Redesigning a minibinder against protoporphyrinogen IX dehydrogenase

The target is protoporphyrinogen IX dehydrogenase [quinone] from Synechococcales.

Target sequence: MFWRKSKLLILYSTVDGHTKDICNYIYKKLKGRKKVSIISVEDSDKYDLSDFEEIVIGASVRYGYHRKNVYKFIQQNIEKLEQVKTAFFSLNLTARKTEKSTPETNPYVIKFLKKVKWEPTIKEVFAGRLDYPSLDTLNKLAILFIMFITNGPKDTSKTYELTDWKKVDNLIKSISKF

Starting binder: GFEDLFKFSEGMSPFEAFLEYFKDKPELLATFLKEFKKALNGEDPEKSAEEFKKKAKELEGDEFPLKIEALAN

Modelled complex:
């Protein structure tokens, strides 16, 4: 049995530490089997996508939408993305709720993929991390108000690790089979 | 629409996003600022958030929690 490592590009959209942490975790788990590159989507114009056989895109939601840069990247590269194996994952706190915890039930994943008119090979959604202690006073209270309205985590002394890491490992297993 | 939210959502903090969301809703903005000021002044912030939730639901109806949850990212 003899093969070469496939070339995988992982792009993240945001300066969000948790989105990048998930991408680094994917890299760490796959670097023995694939030739993996990780970049911010903002740097994508510096790379020739024809060099890559597989593409993973991770993006977090802000203010109801994924960032403009990931929307723009997908639209500009849709023909290439439809020709290779792809995975998309979204990070948004609504996925903490069971009824919104899959890409088929999460309203922000559904809305985004419909808008960009793209069907990735694999899609997922993770809830992310709510780190109250890291927030300044104004934003800590703003998030608390949101969590009261939406029945989310309310203890402002805590960091809530809401991502289901078993789902992350399952995503990695699926990507490994590209 | 979708493009309009692109103009406002990039780089906003959660607090800024609340102010932007409420700017065209004067009763909701006034209620938010009243309850938020109480929370800032060392009152029970959970009580202030609960009072805001009650009033906001009255003013905006059943879809309000869905609209607001997106601001939390």

All structures and binding effects here are predictions drawn from modelled interfaces, with nothing measured.

Step 1. The starting binder is the first baseline. Its F6 rests on target K68 and Y71, and its E35, in helix 2, on target F145. Is the F6K+E35Y variant predicted to bind less well?

Result: No, about as well, so the baseline stays. Binder K6 meets target Y65, while Y35 lies against target L141, F145 and F148 and hydrogen-bonds to the backbone of the first two. Gains at the helix may offset the contacts given up by the binder's opening loop.

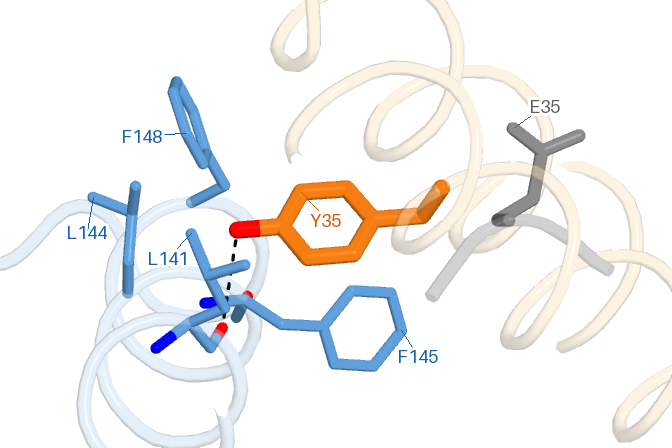
E35Y beside target L141, L144, F145 and F148, with the old side chain gray, the new one orange and target residues blue. Only one of the repeated predictions is pictured each time, with dashes for its possible hydrogen bonds; some don't hold up in repeat predictions, and the text doesn't count them.

Step 2. Binder L71, in helix 4, touches target Y63. Would changing it along with the previous pair, as F6K+E35Y+L71F, hurt the binder's grip?

Result: No, the predicted grip improves, and all three swaps enter the baseline. Binder K6 and Y35 make the same contacts as in step 1, and F71 stays on target Y63. Only L71F separates the two variants, so it earns the credit in this background, perhaps because a phenyl ring fits well against the tyrosine.

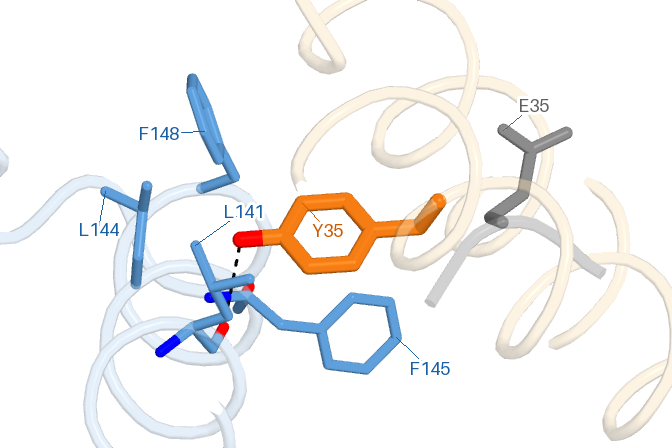
E35Y with target L141, L144, F145 and F148.

Step 3. Binder F15, in helix 1, touches target L138 and makes a backbone hydrogen bond to N139. Binder E46, in helix 3, leans on target F148. After F15V+E46P, how well does this binder bind?

Result: Much less well, by prediction. Both new residues keep those partners, but binder Y35 loses its hydrogen bond to target L141. Proline may disturb helix 3, or valine may be too small to replace the ring.

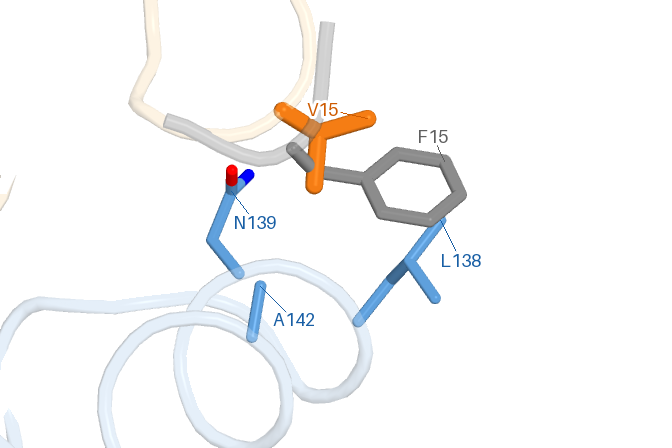
F15V near target L138, N139 and A142.

Step 4. The binder's loop residue F8 touches target Y63. In helix 2, binder F36 covers target L138, L141 and A142, and binder A39 also meets L141. Is F8M+F36R+A39S expected to bind less well than the baseline?

Result: Yes, far less well. None of the new residues holds a steady contact with the target. Charged and polar side chains probably suit this greasy patch poorly, though the loss at position 8 may also matter.

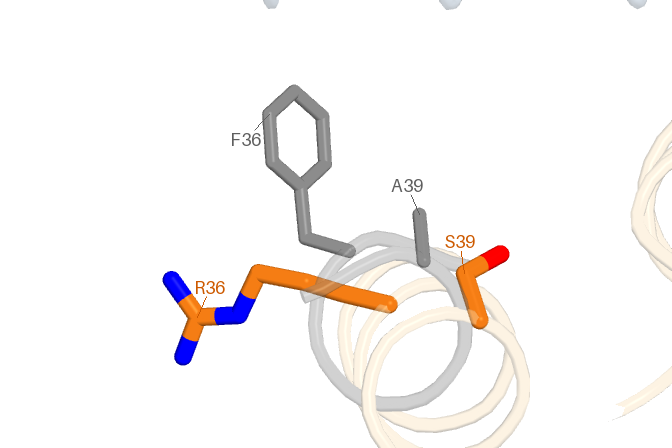
F36R and A39S, with the old binder laid onto the new pose.

Step 5. Binder E3 and S9 only graze target Y65 and Y63 respectively, while binder F15 sits at target L138 and N139. Would E3R+S9R+F15E loosen the binder's hold?

Result: Yes, predicted binding weakens. The binder shifts, neither arginine finds a lasting partner, and E15 lies near target D136 while still touching L138 and N139. Repulsion between the two acids is a plausible contributor.

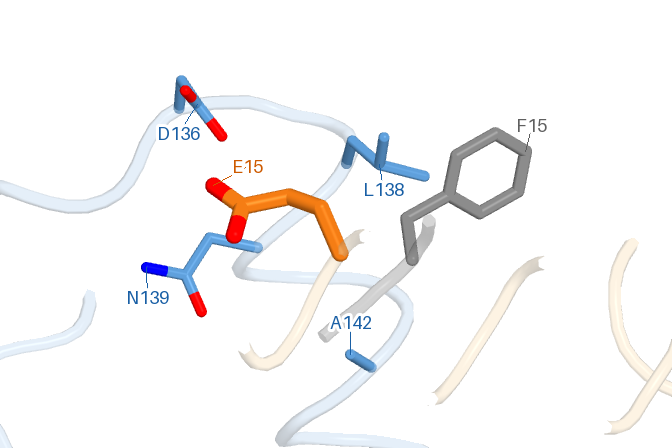
F15E among target D136, L138, N139 and A142.

Step 6. Binder F18, in helix 1, contacts target A142, F145 and I146, whereas binder E50, in helix 3, has no regular partner. How well does the binder do after F18L+E50Q?

Result: It is predicted to bind better, and both swaps join the baseline. L18 keeps only target I146, and Q50 hydrogen-bonds to the backbone of target F148. An amide can donate a hydrogen bond where a carboxylate cannot, which may explain the gain, but the smaller leucine could also ease the fit.

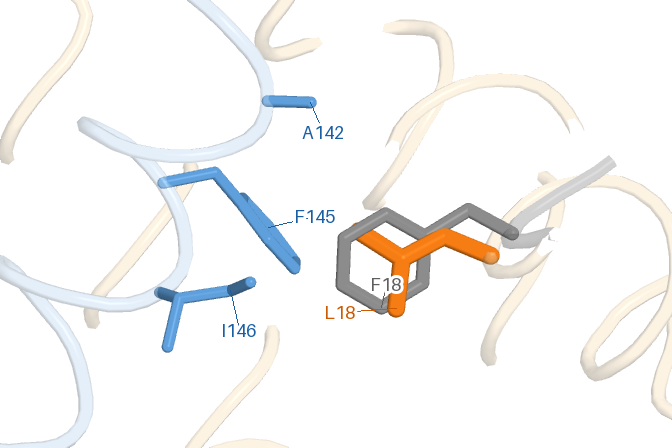
F18L facing target A142, F145 and I146.

Step 7. Binder K38, in helix 2, makes no lasting target contact, and F71 lies against target Y63. Does K38A+F71I bind less well than the baseline?

Result: Yes, less well in the prediction. I71 still reaches target Y63 and adds I146, but binder S13 loses its backbone hydrogen bond to Y63. This fits a preference for phenylalanine at 71, although K38A is not tested alone.

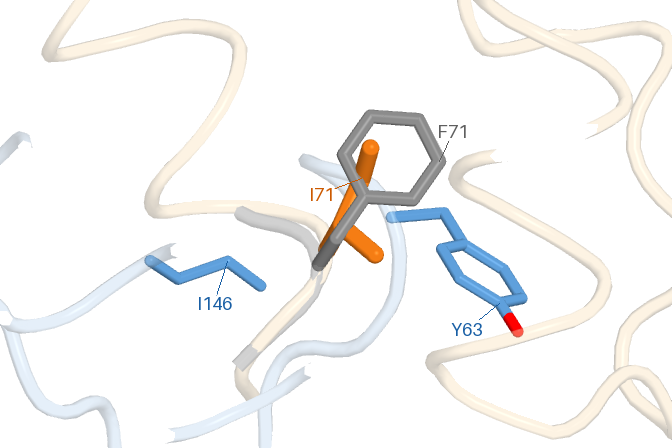
F71I with target Y63 and I146.

Step 8. Binder E46 rests on target F148, and binder A70, in helix 4, lightly brushes target Y63, G64 and Y108. Would E46V+A70V hurt the grip?

Result: Yes, it is expected to weaken binding. V46 keeps target F148 and V70 makes a backbone hydrogen bond to target Y108, but binder F2 loses its contact with Y108 and its hydrogen bond to target Y65. Extra bulk at 70 may displace the opening loop.

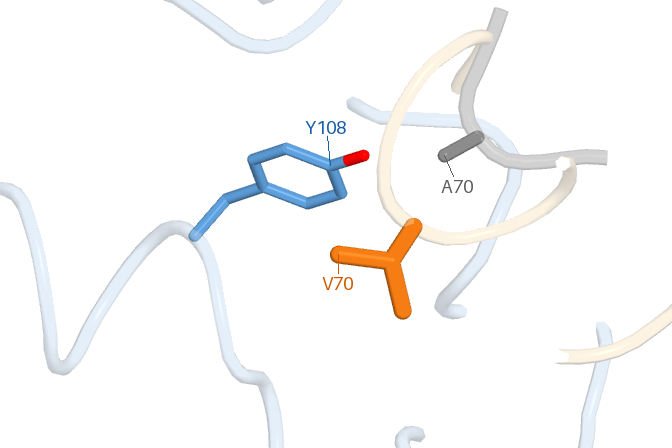
A70V near target Y108, with the old binder laid onto the new pose.

Step 9. Binder F36 spans target L138, L141 and A142, and binder L40, a helical turn along, touches L141. After F36I+L40F, how well does this binder bind?

Result: About as well as before, by prediction, and the baseline is unchanged. I36 retains only target L141, while F40 reaches target T137 and L141. The new ring may make up for the one removed, keeping the patch covered.

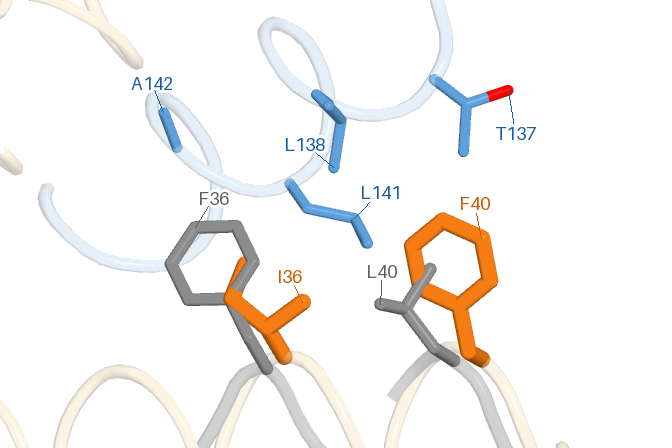
F36I and L40F along target T137, L138, L141 and A142.

Step 10. Binder F15 meets target L138 and N139, and binder A70 skims target Y63, G64 and Y108. Is F15M+A70V predicted to bind less well than the baseline?

Result: Yes, less well. M15 keeps the old contacts and adds target A142, and V70 presses against target V61, G64 and Y108. Yet binder F2 suffers the same losses as in step 8, casting suspicion on the shared valine.

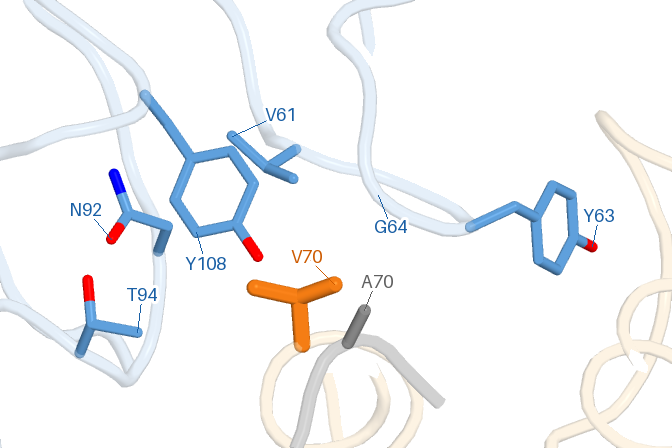
A70V amid target V61, Y63, G64, N92, T94 and Y108.

Step 11. Binder E3 just reaches target Y65, and binder A70 has its light contacts with target Y63, G64 and Y108. Would E3M+A70I weaken the hold?

Result: Yes, modelled binding is weaker. M3 has no stable partner, while I70 touches target Y108 and makes a backbone hydrogen bond to it. Binder F2 and K6 both lose contacts, again suggesting that a larger residue at 70 unsettles the loop.

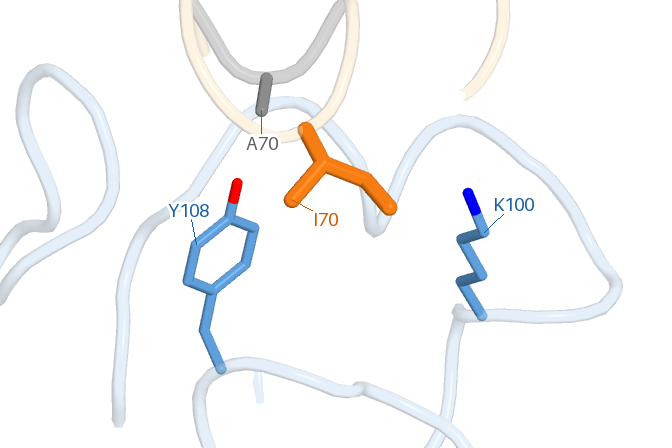
A70I near target K100 and Y108, with the old binder laid onto the new pose.

Step 12. Binder A17, in helix 1, sits against target Y63, and binder E46 against target F148. How does binding fare after A17L+E46W?

Result: It is predicted to be weaker. L17 stays on target Y63 and W46 covers target L144 and F148, but binder F8 leaves Y63 and binder E10 loses its salt bridge to target R67. Leucine may crowd the space around Y63, though the tryptophan could share the blame.

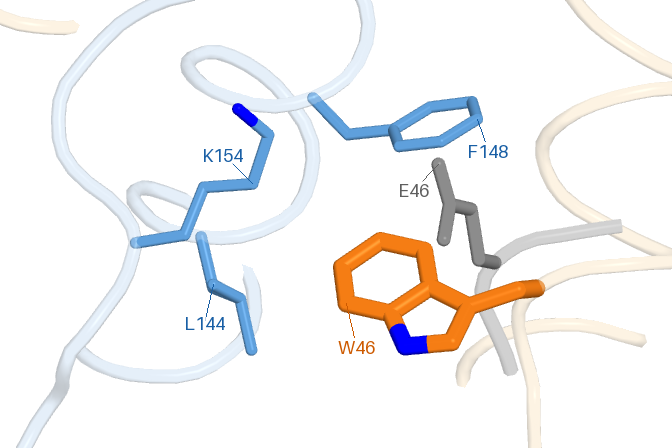
E46W beside target L144, F148 and K154.

Step 13. In the binder's opening loop, E3 and S9 make glancing contact with target Y65 and Y63. Does E3K+S9D bind less well than the baseline?

Result: No, predicted binding is about the same, and the swaps are not kept. K3 and D9 graze the same partners. These positions seem peripheral enough to accept these changes of charge.

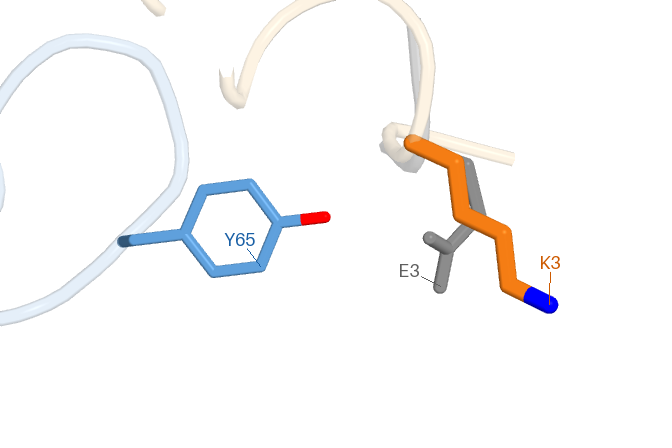
E3K next to target Y65.

Step 14. Binder K6 touches target Y65 and lies near the like-charged target K115. Binder E10 forms a salt bridge with target R67, and binder A70 brushes target Y63, G64 and Y108. Would K6M+E10A+A70T hurt the grip?

Result: Yes, computed binding weakens. M6 has no steady contact, and A10 trades the salt bridge for contact with target V15. T70 touches target V61, R62 and Y108 and hydrogen-bonds to the backbone of Y63 and G64, yet binder F2 and F8 lose contacts. Crowding at 70 and the loss of loop anchors could both contribute.

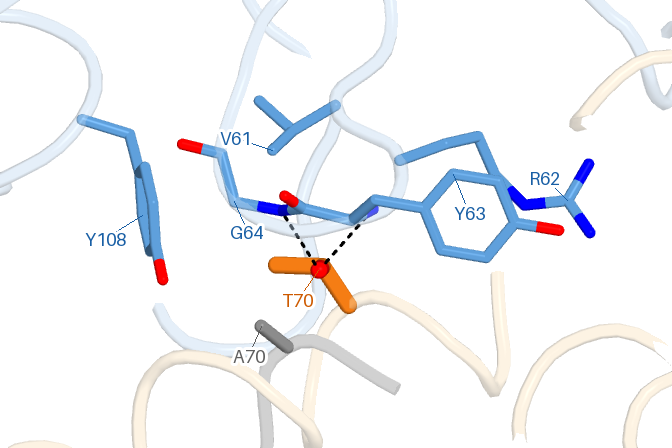
A70T with target V61, R62, Y63, G64 and Y108.

Step 15. Binder F8 lies on target Y63, while G11, in the same binder loop, has no regular partner. After F8L+G11S, how well does this binder bind?

Result: Better than before, by prediction, and both swaps enter the baseline. L8 keeps target Y63, and S11 makes no steady contact. The contacts do not explain the gain; replacing glycine might stiffen the loop, or leucine might fit more easily.

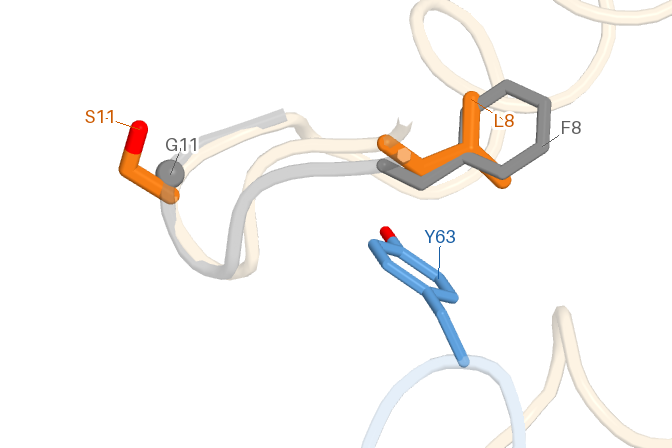
F8L and G11S with target Y63.

Step 16. Binder S13 hydrogen-bonds to target N139 and has a backbone hydrogen bond to target Y63, which binder F71 also touches. Is S13N+F71Y expected to bind less well than the baseline?

Result: Yes, less well. Both residues keep their links to target Y63, but N13 touches N139 without the hydrogen bond. Asparagine may be too long for that bond, or the added hydroxyl at 71 may be poorly accommodated.

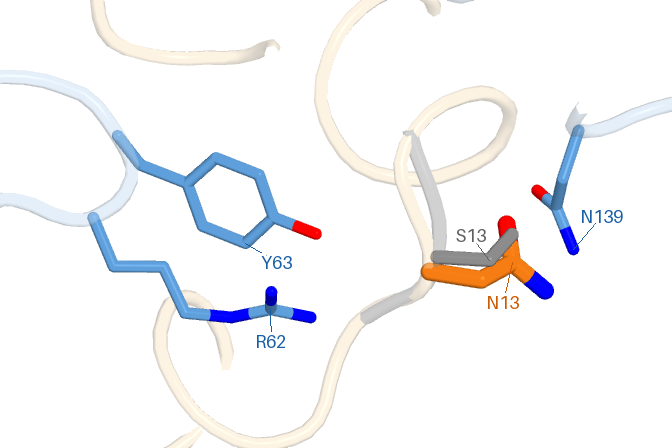
S13N near target R62, Y63 and N139.

The best design comes from step 15. It carries F6K+F8L+G11S+F18L+E35Y+E50Q+L71F and is predicted to bind far better than the starting binder.

Final binder: GFEDLKKLSESMSPFEALLEYFKDKPELLATFLKYFKKALNGEDPEKSAQEFKKKAKELEGDEFPLKIEAFAN

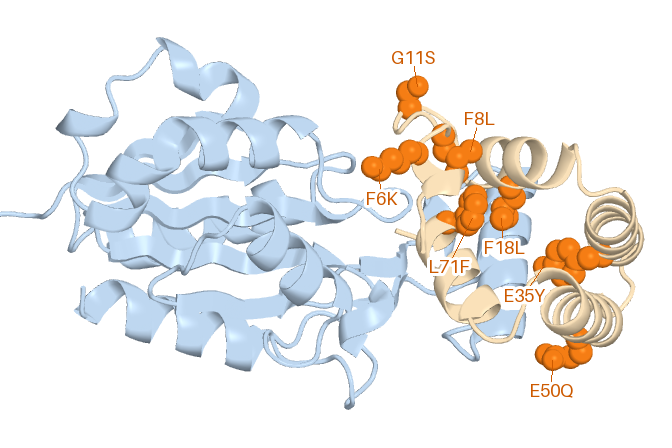
The final complex, with the target pale blue, the binder pale orange and side chains that differ from the start as orange spheres.

The predictions favor hydrophobic cover for the target helix from L138 to I149, supplied by binder F15, L18, F32, Y35, F36, A39, L40 and F52. Around target Y63 they favor binder L8, A17 and F71, with phenylalanine at 71 the best-supported single gain. Polar anchors complete the modelled interface: binder S13 bonds to target N139, binder Y35 and Q50 to the target backbone, binder E10 to target R67, and binder E69 to target R96 and K97.

The predictions also favor keeping alanine at binder position 70, since every variant with a larger residue there loses F2 contacts and fares worse, even when it gains contacts elsewhere. They argue against polar replacements at 36 and 39 and an acid at 15, near target D136. Each of these warnings comes from combined swaps, so the blame on any one residue remains an inference.